Researcher: The target is a carrier domain-containing protein from Desulfovibrionaceae: MKELEELKSRLRNCLHTILELEPDLDDIELSHDLRDEFGMLKMLIERINEMELVEDDVARIESATVSFLEELQLPMSHVKVAAERRRFLQ

The starting design is a 90-residue minibinder: MEEIIDKIIDKIFEKFPDFKDLSDDERDKFYKYEEYIKYLLRFLIILVEGIAGGSSYETVREEVYKLAPEMDDPEVKEVILRFIDRFLKD

Here is the predicted structure of the unmutated complex.
Amino acid sequence: MKELEELKSRLRNCLHTILELEPDLDDIELSHDLRDEFGMLKMLIERINEMELVEDDVARIESATVSFLEELQLPMSHVKVAAERRRFLQ
Amino acid sequence: MEEIIDKIIDKIFEKFPDFKDLSDDERDKFYKYEEYIKYLLRFLIILVEGIAGGSSYETVREEVYKLAPEMDDPEVKEVILRFIDRFLKD
Repeated sequence: MKELEELKSRLRNCLHTILELEPDLDDIELSHDLRDEFGMLKMLIERINEMELVEDDVARIESATVSFLEELQLPMSHVKVAAERRRFLQ
Repeated sequence: MEEIIDKIIDKIFEKFPDFKDLSDDERDKFYKYEEYIKYLLRFLIILVEGIAGGSSYETVREEVYKLAPEMDDPEVKEVILRFIDRFLKD
């Protein structure tokens, strides 16, 4: 019982971390084509209480969440490095 | 289409002012963020729904493979394939 509630909390934290991207994407007008996907994510978070979870499954989702954020940030990190180099040389 | 891209890049520069000096290549990568986020979100949603429903990872992989015809960008396709190989193997 306690382990299942811990697993639900971990999953909820993963999905909320991704959901936190939505306001930033609204600010840069990328969110309107993603409205359905964020809507599905919000509904999924509400269903967590009904899920049957085991450690291995939650660990996979946590790892996939980390990899998702890494893949999203990779183009941004290249941009930040290039901008820092240009600023330094100016 | 190009006017929309310029607006997105301008808003990114306002939010991340170090990005002013981006090359054209680097700015084109921001245009791809929507497709990256969309299909990584769909991957994650399919993964969590499959696990919650007690589906085998093979069944979840088949659901993810249904996304392939919708994806236009080969880089996005490759990311999804890496996620399948890493997170949906038996």

Where do they meet?

Modeller: The binder's second helix lies along a hydrophobic surface that includes target L34, F38, I61, F68 and L72, bordered by acidic E37 and E71. Its fourth helix sits beside target S67. The structures and binding effects are all computed and may be mistaken.

Researcher: What does the binder mutation K38->M do to binding?

Modeller: It is predicted to weaken it. Lysine rests against target L34 and E37, while methionine keeps only L34, and neighbouring contacts loosen. A positive charge probably suits this acidic edge.

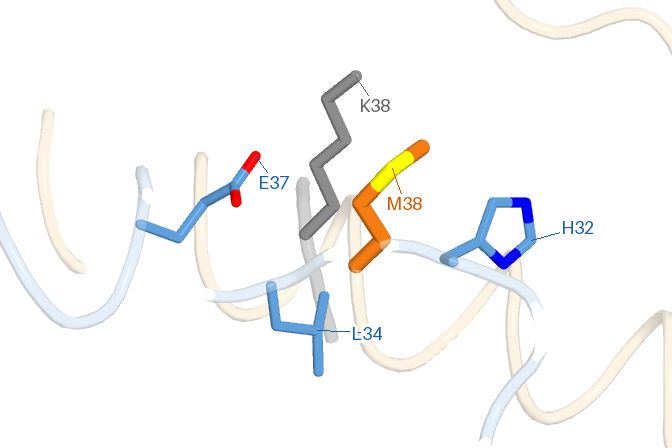
K38->M near target L34 and E37, with the old side chain gray, the new one orange and target residues blue. Throughout, dashed lines are the polar contacts of just the one model drawn; the discussion ignores those that don't recur across predictions.

Researcher: Is the Y36->L mutant worse than the start?

Modeller: No, it is predicted to be better, and becomes the working design. Tyrosine has no steady contact, whereas leucine settles against target E71 and L72. The smaller, branched side chain seems to fit there.

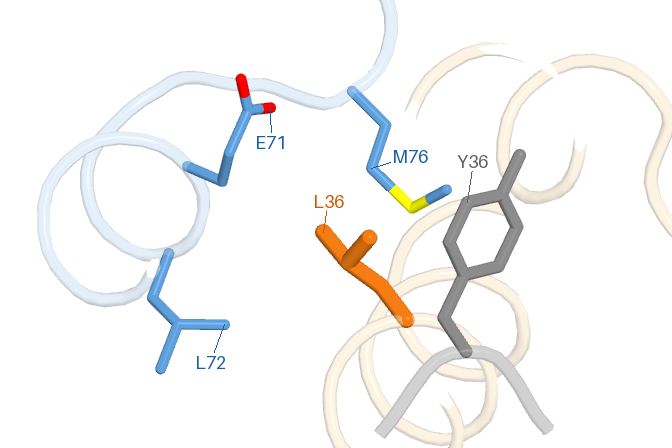
Y36->L near target E71, L72 and M76.

Researcher: Is F19->Y with I37->L and R42->K an upgrade?

Modeller: No, a predicted sidegrade, so it is not kept. The binder shifts, and its Y19 only grazes target E29. The new leucine retains target L25, L34 and L72 and adds F68, while the lysine preserves the salt bridge to target E37.

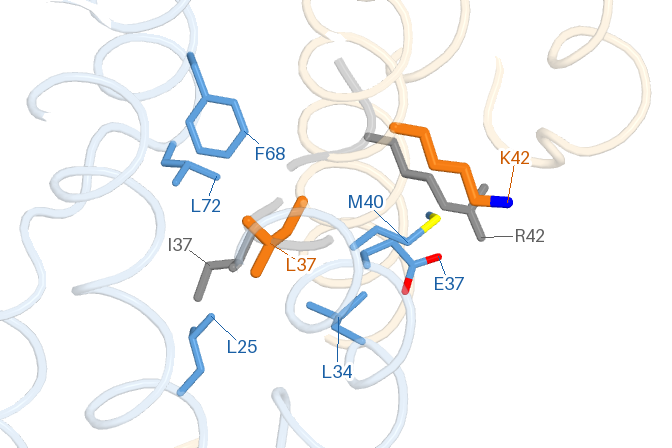
I37->L and R42->K near target L25, L34, E37, F68 and L72.

Researcher: Would M1->S, E3->I and F19->Y together bind less well?

Modeller: No, they are expected to bind better, and all three join the working design. The binder repositions, with S1 brushing target T17 and I3 making no steady contact. Unlike phenylalanine, Y19 lies against target D27 and I28 and hydrogen-bonds to the D27 backbone. That may help, but the previous mutant also has Y19 and gains nothing, so it cannot take sole credit.

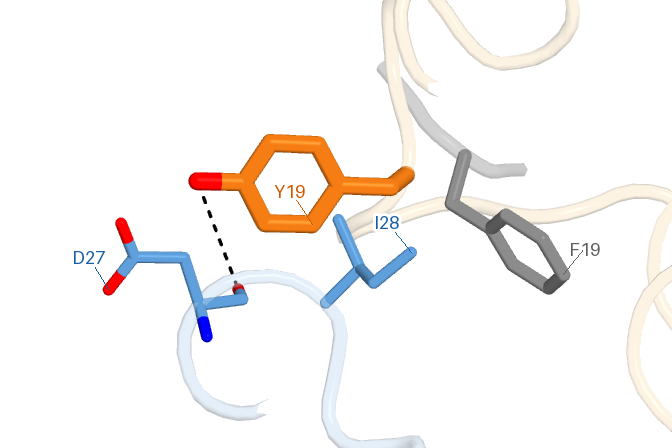
F19->Y near target D27 and I28.

Researcher: How does I5->T affect binding?

Modeller: Predicted binding is essentially unchanged, and I5 stays. Threonine gives up isoleucine's contact with target T17 in the first helix, which suggests that contact is dispensable.

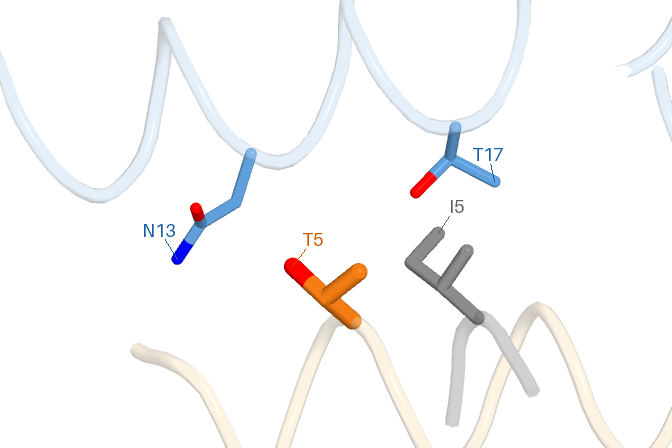
I5->T near target N13 and T17, with the old binder overlaid on the new pose.

Researcher: Is the mutant with D28->Y, L40->I and L41->A worse than the working design?

Modeller: Yes, it is predicted to be worse. Position 28 stays clear of the target. Binder I40 keeps target F68 but loses E71, and A41 loses target F38 and F68, holding only E37. Thinner hydrophobic packing is a plausible cause, though the mutations are not separated.

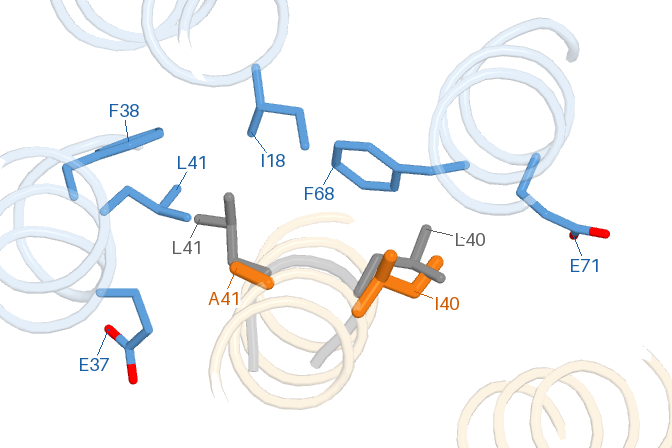
L40->I and L41->A near target E37, F38, F68 and E71.

Researcher: Is K29->W with L40->W and V79->R an upgrade?

Modeller: No, a predicted downgrade, despite new contacts. Binder W29 adds a hydrogen bond to the target P75 backbone, R79 forms a salt bridge with target E71, and W40 trades E71 for target I18 and T65. Meanwhile binder L41 loses target F68, and V48 loses target L11. The added bulk may unseat the second helix.

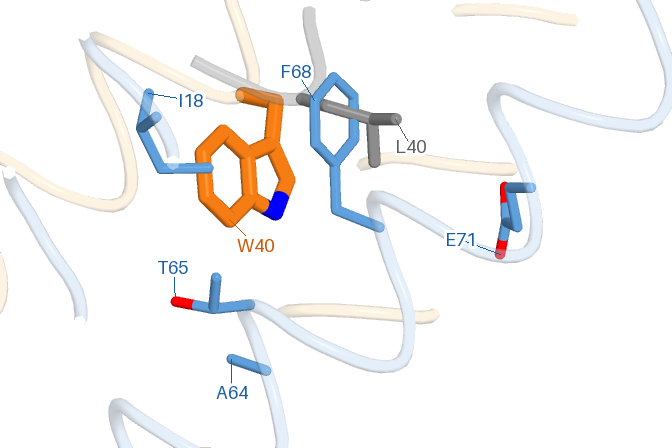
L40->W near target I18, T65, F68 and E71.

Researcher: Would R86->L bind less well?

Modeller: No, about as well in the prediction, and R86 stays. Its hydrogen bond to target S67 disappears and leucine makes no steady contact, so that bond appears inessential.

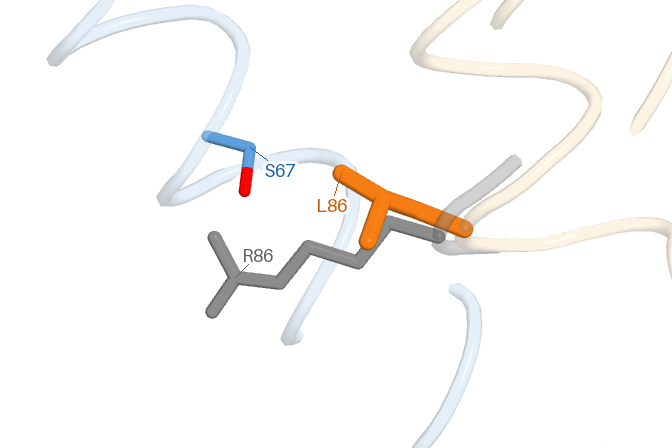
R86->L near target S67.

Researcher: What consequence does L41->I have?

Modeller: Practically none for predicted binding, so leucine stays. Isoleucine keeps target E37, F38 and F68 and adds I18 as the binder shifts. Either aliphatic shape seems to fit beside these aromatic rings.

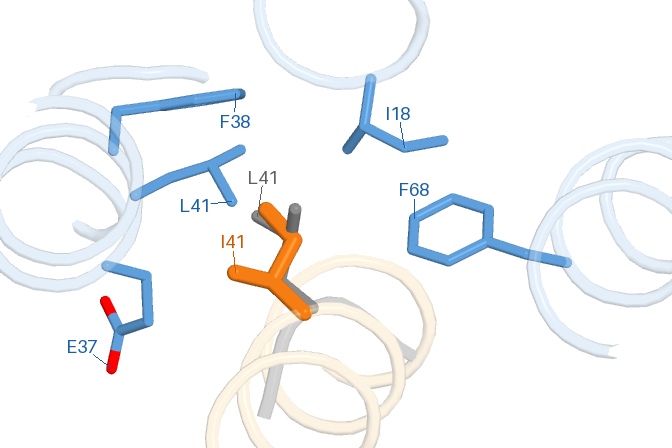
L41->I near target I18, E37, F38 and F68.

Researcher: Is the L36->F mutant worse?

Modeller: Yes, predicted binding is worse. Phenylalanine leaves target E71 and L72 for P75, and binder L40 also loses E71. Since tyrosine trails leucine too, an aromatic ring probably fits this spot poorly.

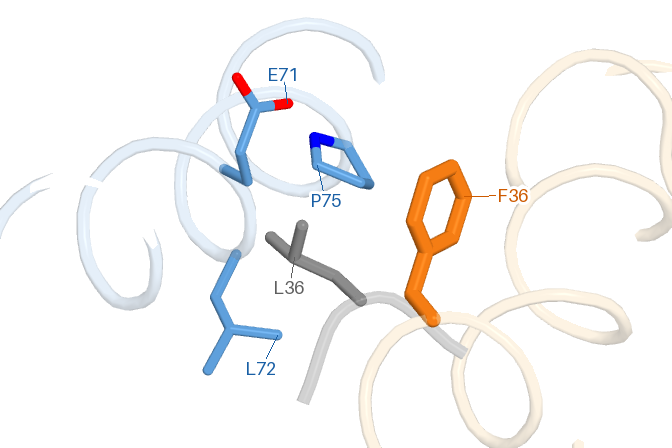
L36->F near target E71, L72 and P75.

Researcher: Is L41->A with F83->L and F87->H an upgrade?

Modeller: No, it is a predicted downgrade. Alanine again loses target F38 and F68. Binder F83 spans target S67, F68 and E71, but leucine only skims S67. Histidine keeps most of F87's contacts and adds a hydrogen bond to target S67. Uncovering target F68 from two sides may be the cost.

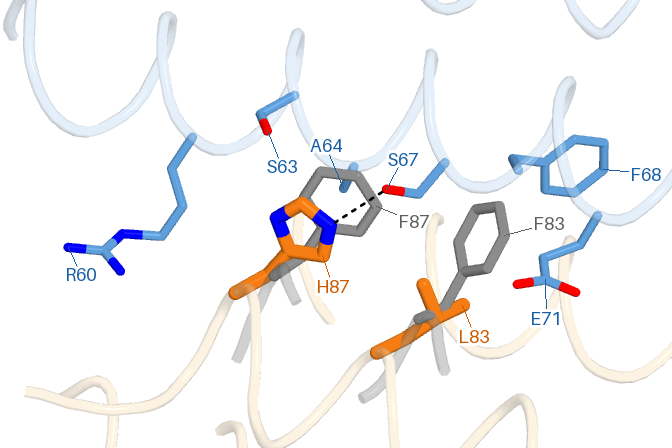
F83->L and F87->H near target R60, S63, A64, S67, F68 and E71.

Researcher: Would F13->W, K15->L and L41->W bind less well?

Modeller: Yes, far less well by prediction. Binder W13 moves from target I28 to V81, and L15 loses lysine's contact with target M76. W41 reaches target L25 and L34, which binder I37 now loses. The large ring may displace its neighbour, though the other mutations could contribute.

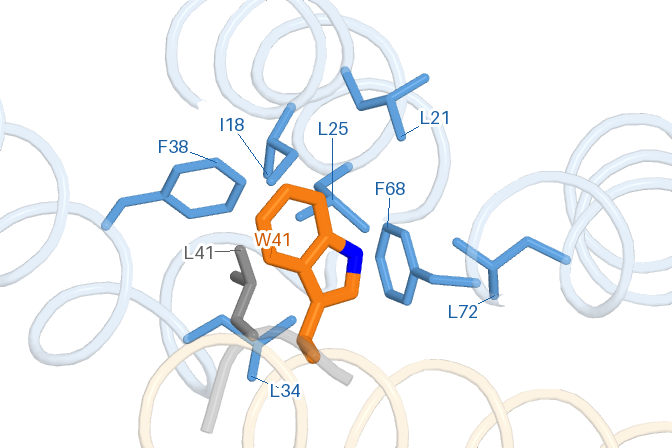
L41->W near target I18, L21, L25, L34, F38 and F68.

Researcher: What happens with Y19->N, L40->R and L44->A?

Modeller: Predicted binding becomes much weaker. Asparagine loses tyrosine's hold on target D27 and I28, and alanine gives up target L15, only brushing I18. Arginine gains a salt bridge to target E71, but brings charge beside target F68, which binder L41 loses. Any of these could be responsible.

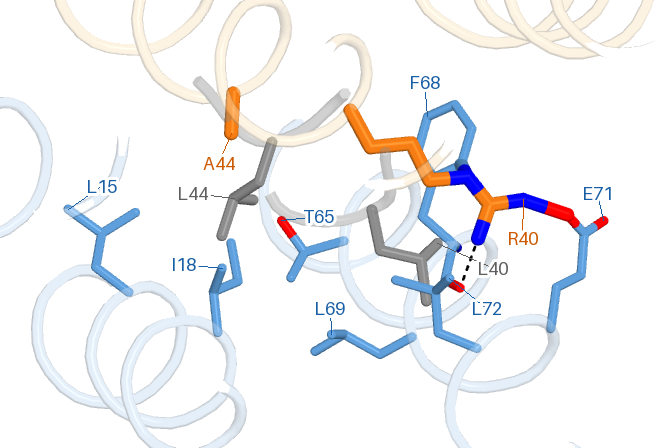
L40->R and L44->A near target L15, I18, F68, E71 and L72.

Researcher: Is the mutant with R27->V, D28->N and K89->L worse?

Modeller: No, it is predicted to be equivalent, and is not kept. Binder positions 27 and 28 have no steady contact before or after. Replacing K89 loses a backbone hydrogen bond involving target R60, apparently at little cost.

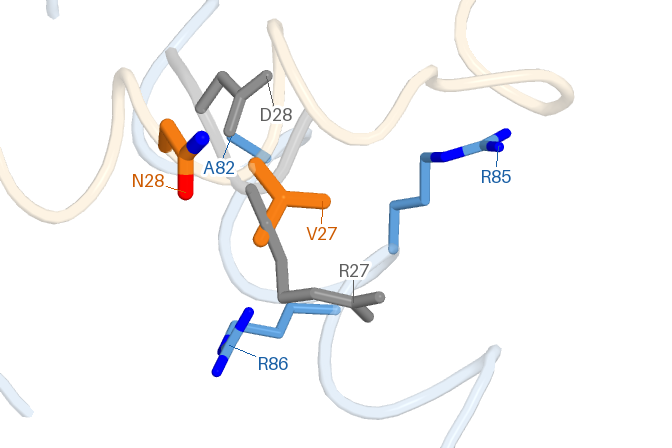
R27->V and D28->N near target A82, R85 and R86, with the old binder overlaid on the new pose.

Researcher: Is I5->F an upgrade?

Modeller: No, a predicted sidegrade, so I5 remains. Where isoleucine rests on target T17, the ring only grazes T17 and L69. As with threonine, this position seems tolerant.

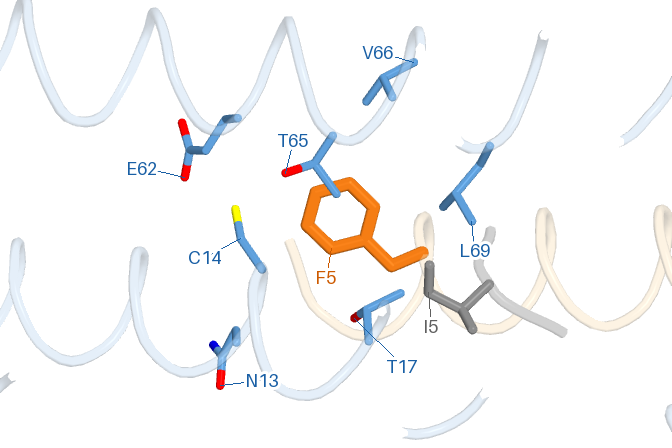
I5->F near target T17 and L69, with the old binder overlaid on the new pose.

Researcher: Would D24->E, E34->D and L41->V bind less well?

Modeller: No, they are expected to bind about as well, and none is kept. Binder position 24 stays off the target, and D34 still puts a negative charge near target D33. Valine loses target F38 but, unlike alanine, keeps F68, which may be enough.

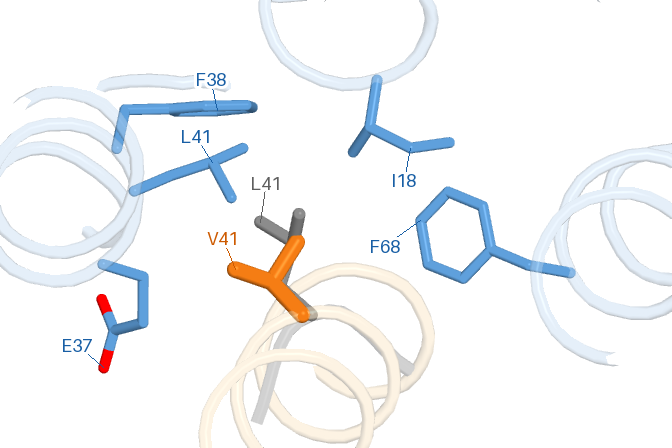
L41->V near target E37, F38 and F68.

Researcher: Which design comes out best?

Modeller: The one carrying Y36->L, M1->S, E3->I and F19->Y. It is predicted to bind far better than the start, with a confidently modelled interface: SEIIIDKIIDKIFEKFPDYKDLSDDERDKFYKYEELIKYLLRFLIILVEGIAGGSSYETVREEVYKLAPEMDDPEVKEVILRFIDRFLKD

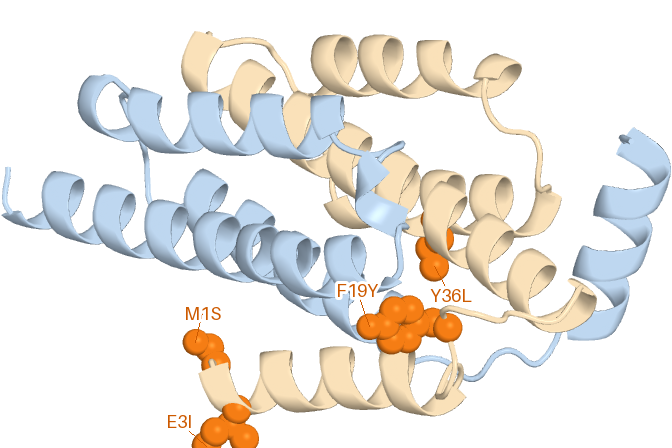
The final complex, with the target pale blue, the binder pale orange and side chains that differ from the start as orange spheres.

Researcher: What does this target want from a binder?

Modeller: The predictions favor aliphatic side chains along the second helix, where binder L36, I37, L40, L41 and V48 cover the hydrophobic surface, with F83 also meeting target F68. The clearest preferences, from single mutations, are leucine over aromatics at binder position 36 and lysine over methionine at 38. Position 41 accepts leucine, isoleucine and apparently valine. Binder R42 and E49 pair with target E37 and R47, and loop Y19 reaches target D27, though their separate worth is unknown. Binder positions 5 and 86 look forgiving.

On the evidence of combined mutations, the predictions discourage alanine or tryptophan at 41, replacing L40, and shrinking Y19, L44 or F83. New salt bridges to target E71 do not rescue mutants whose hydrophobic packing is disturbed.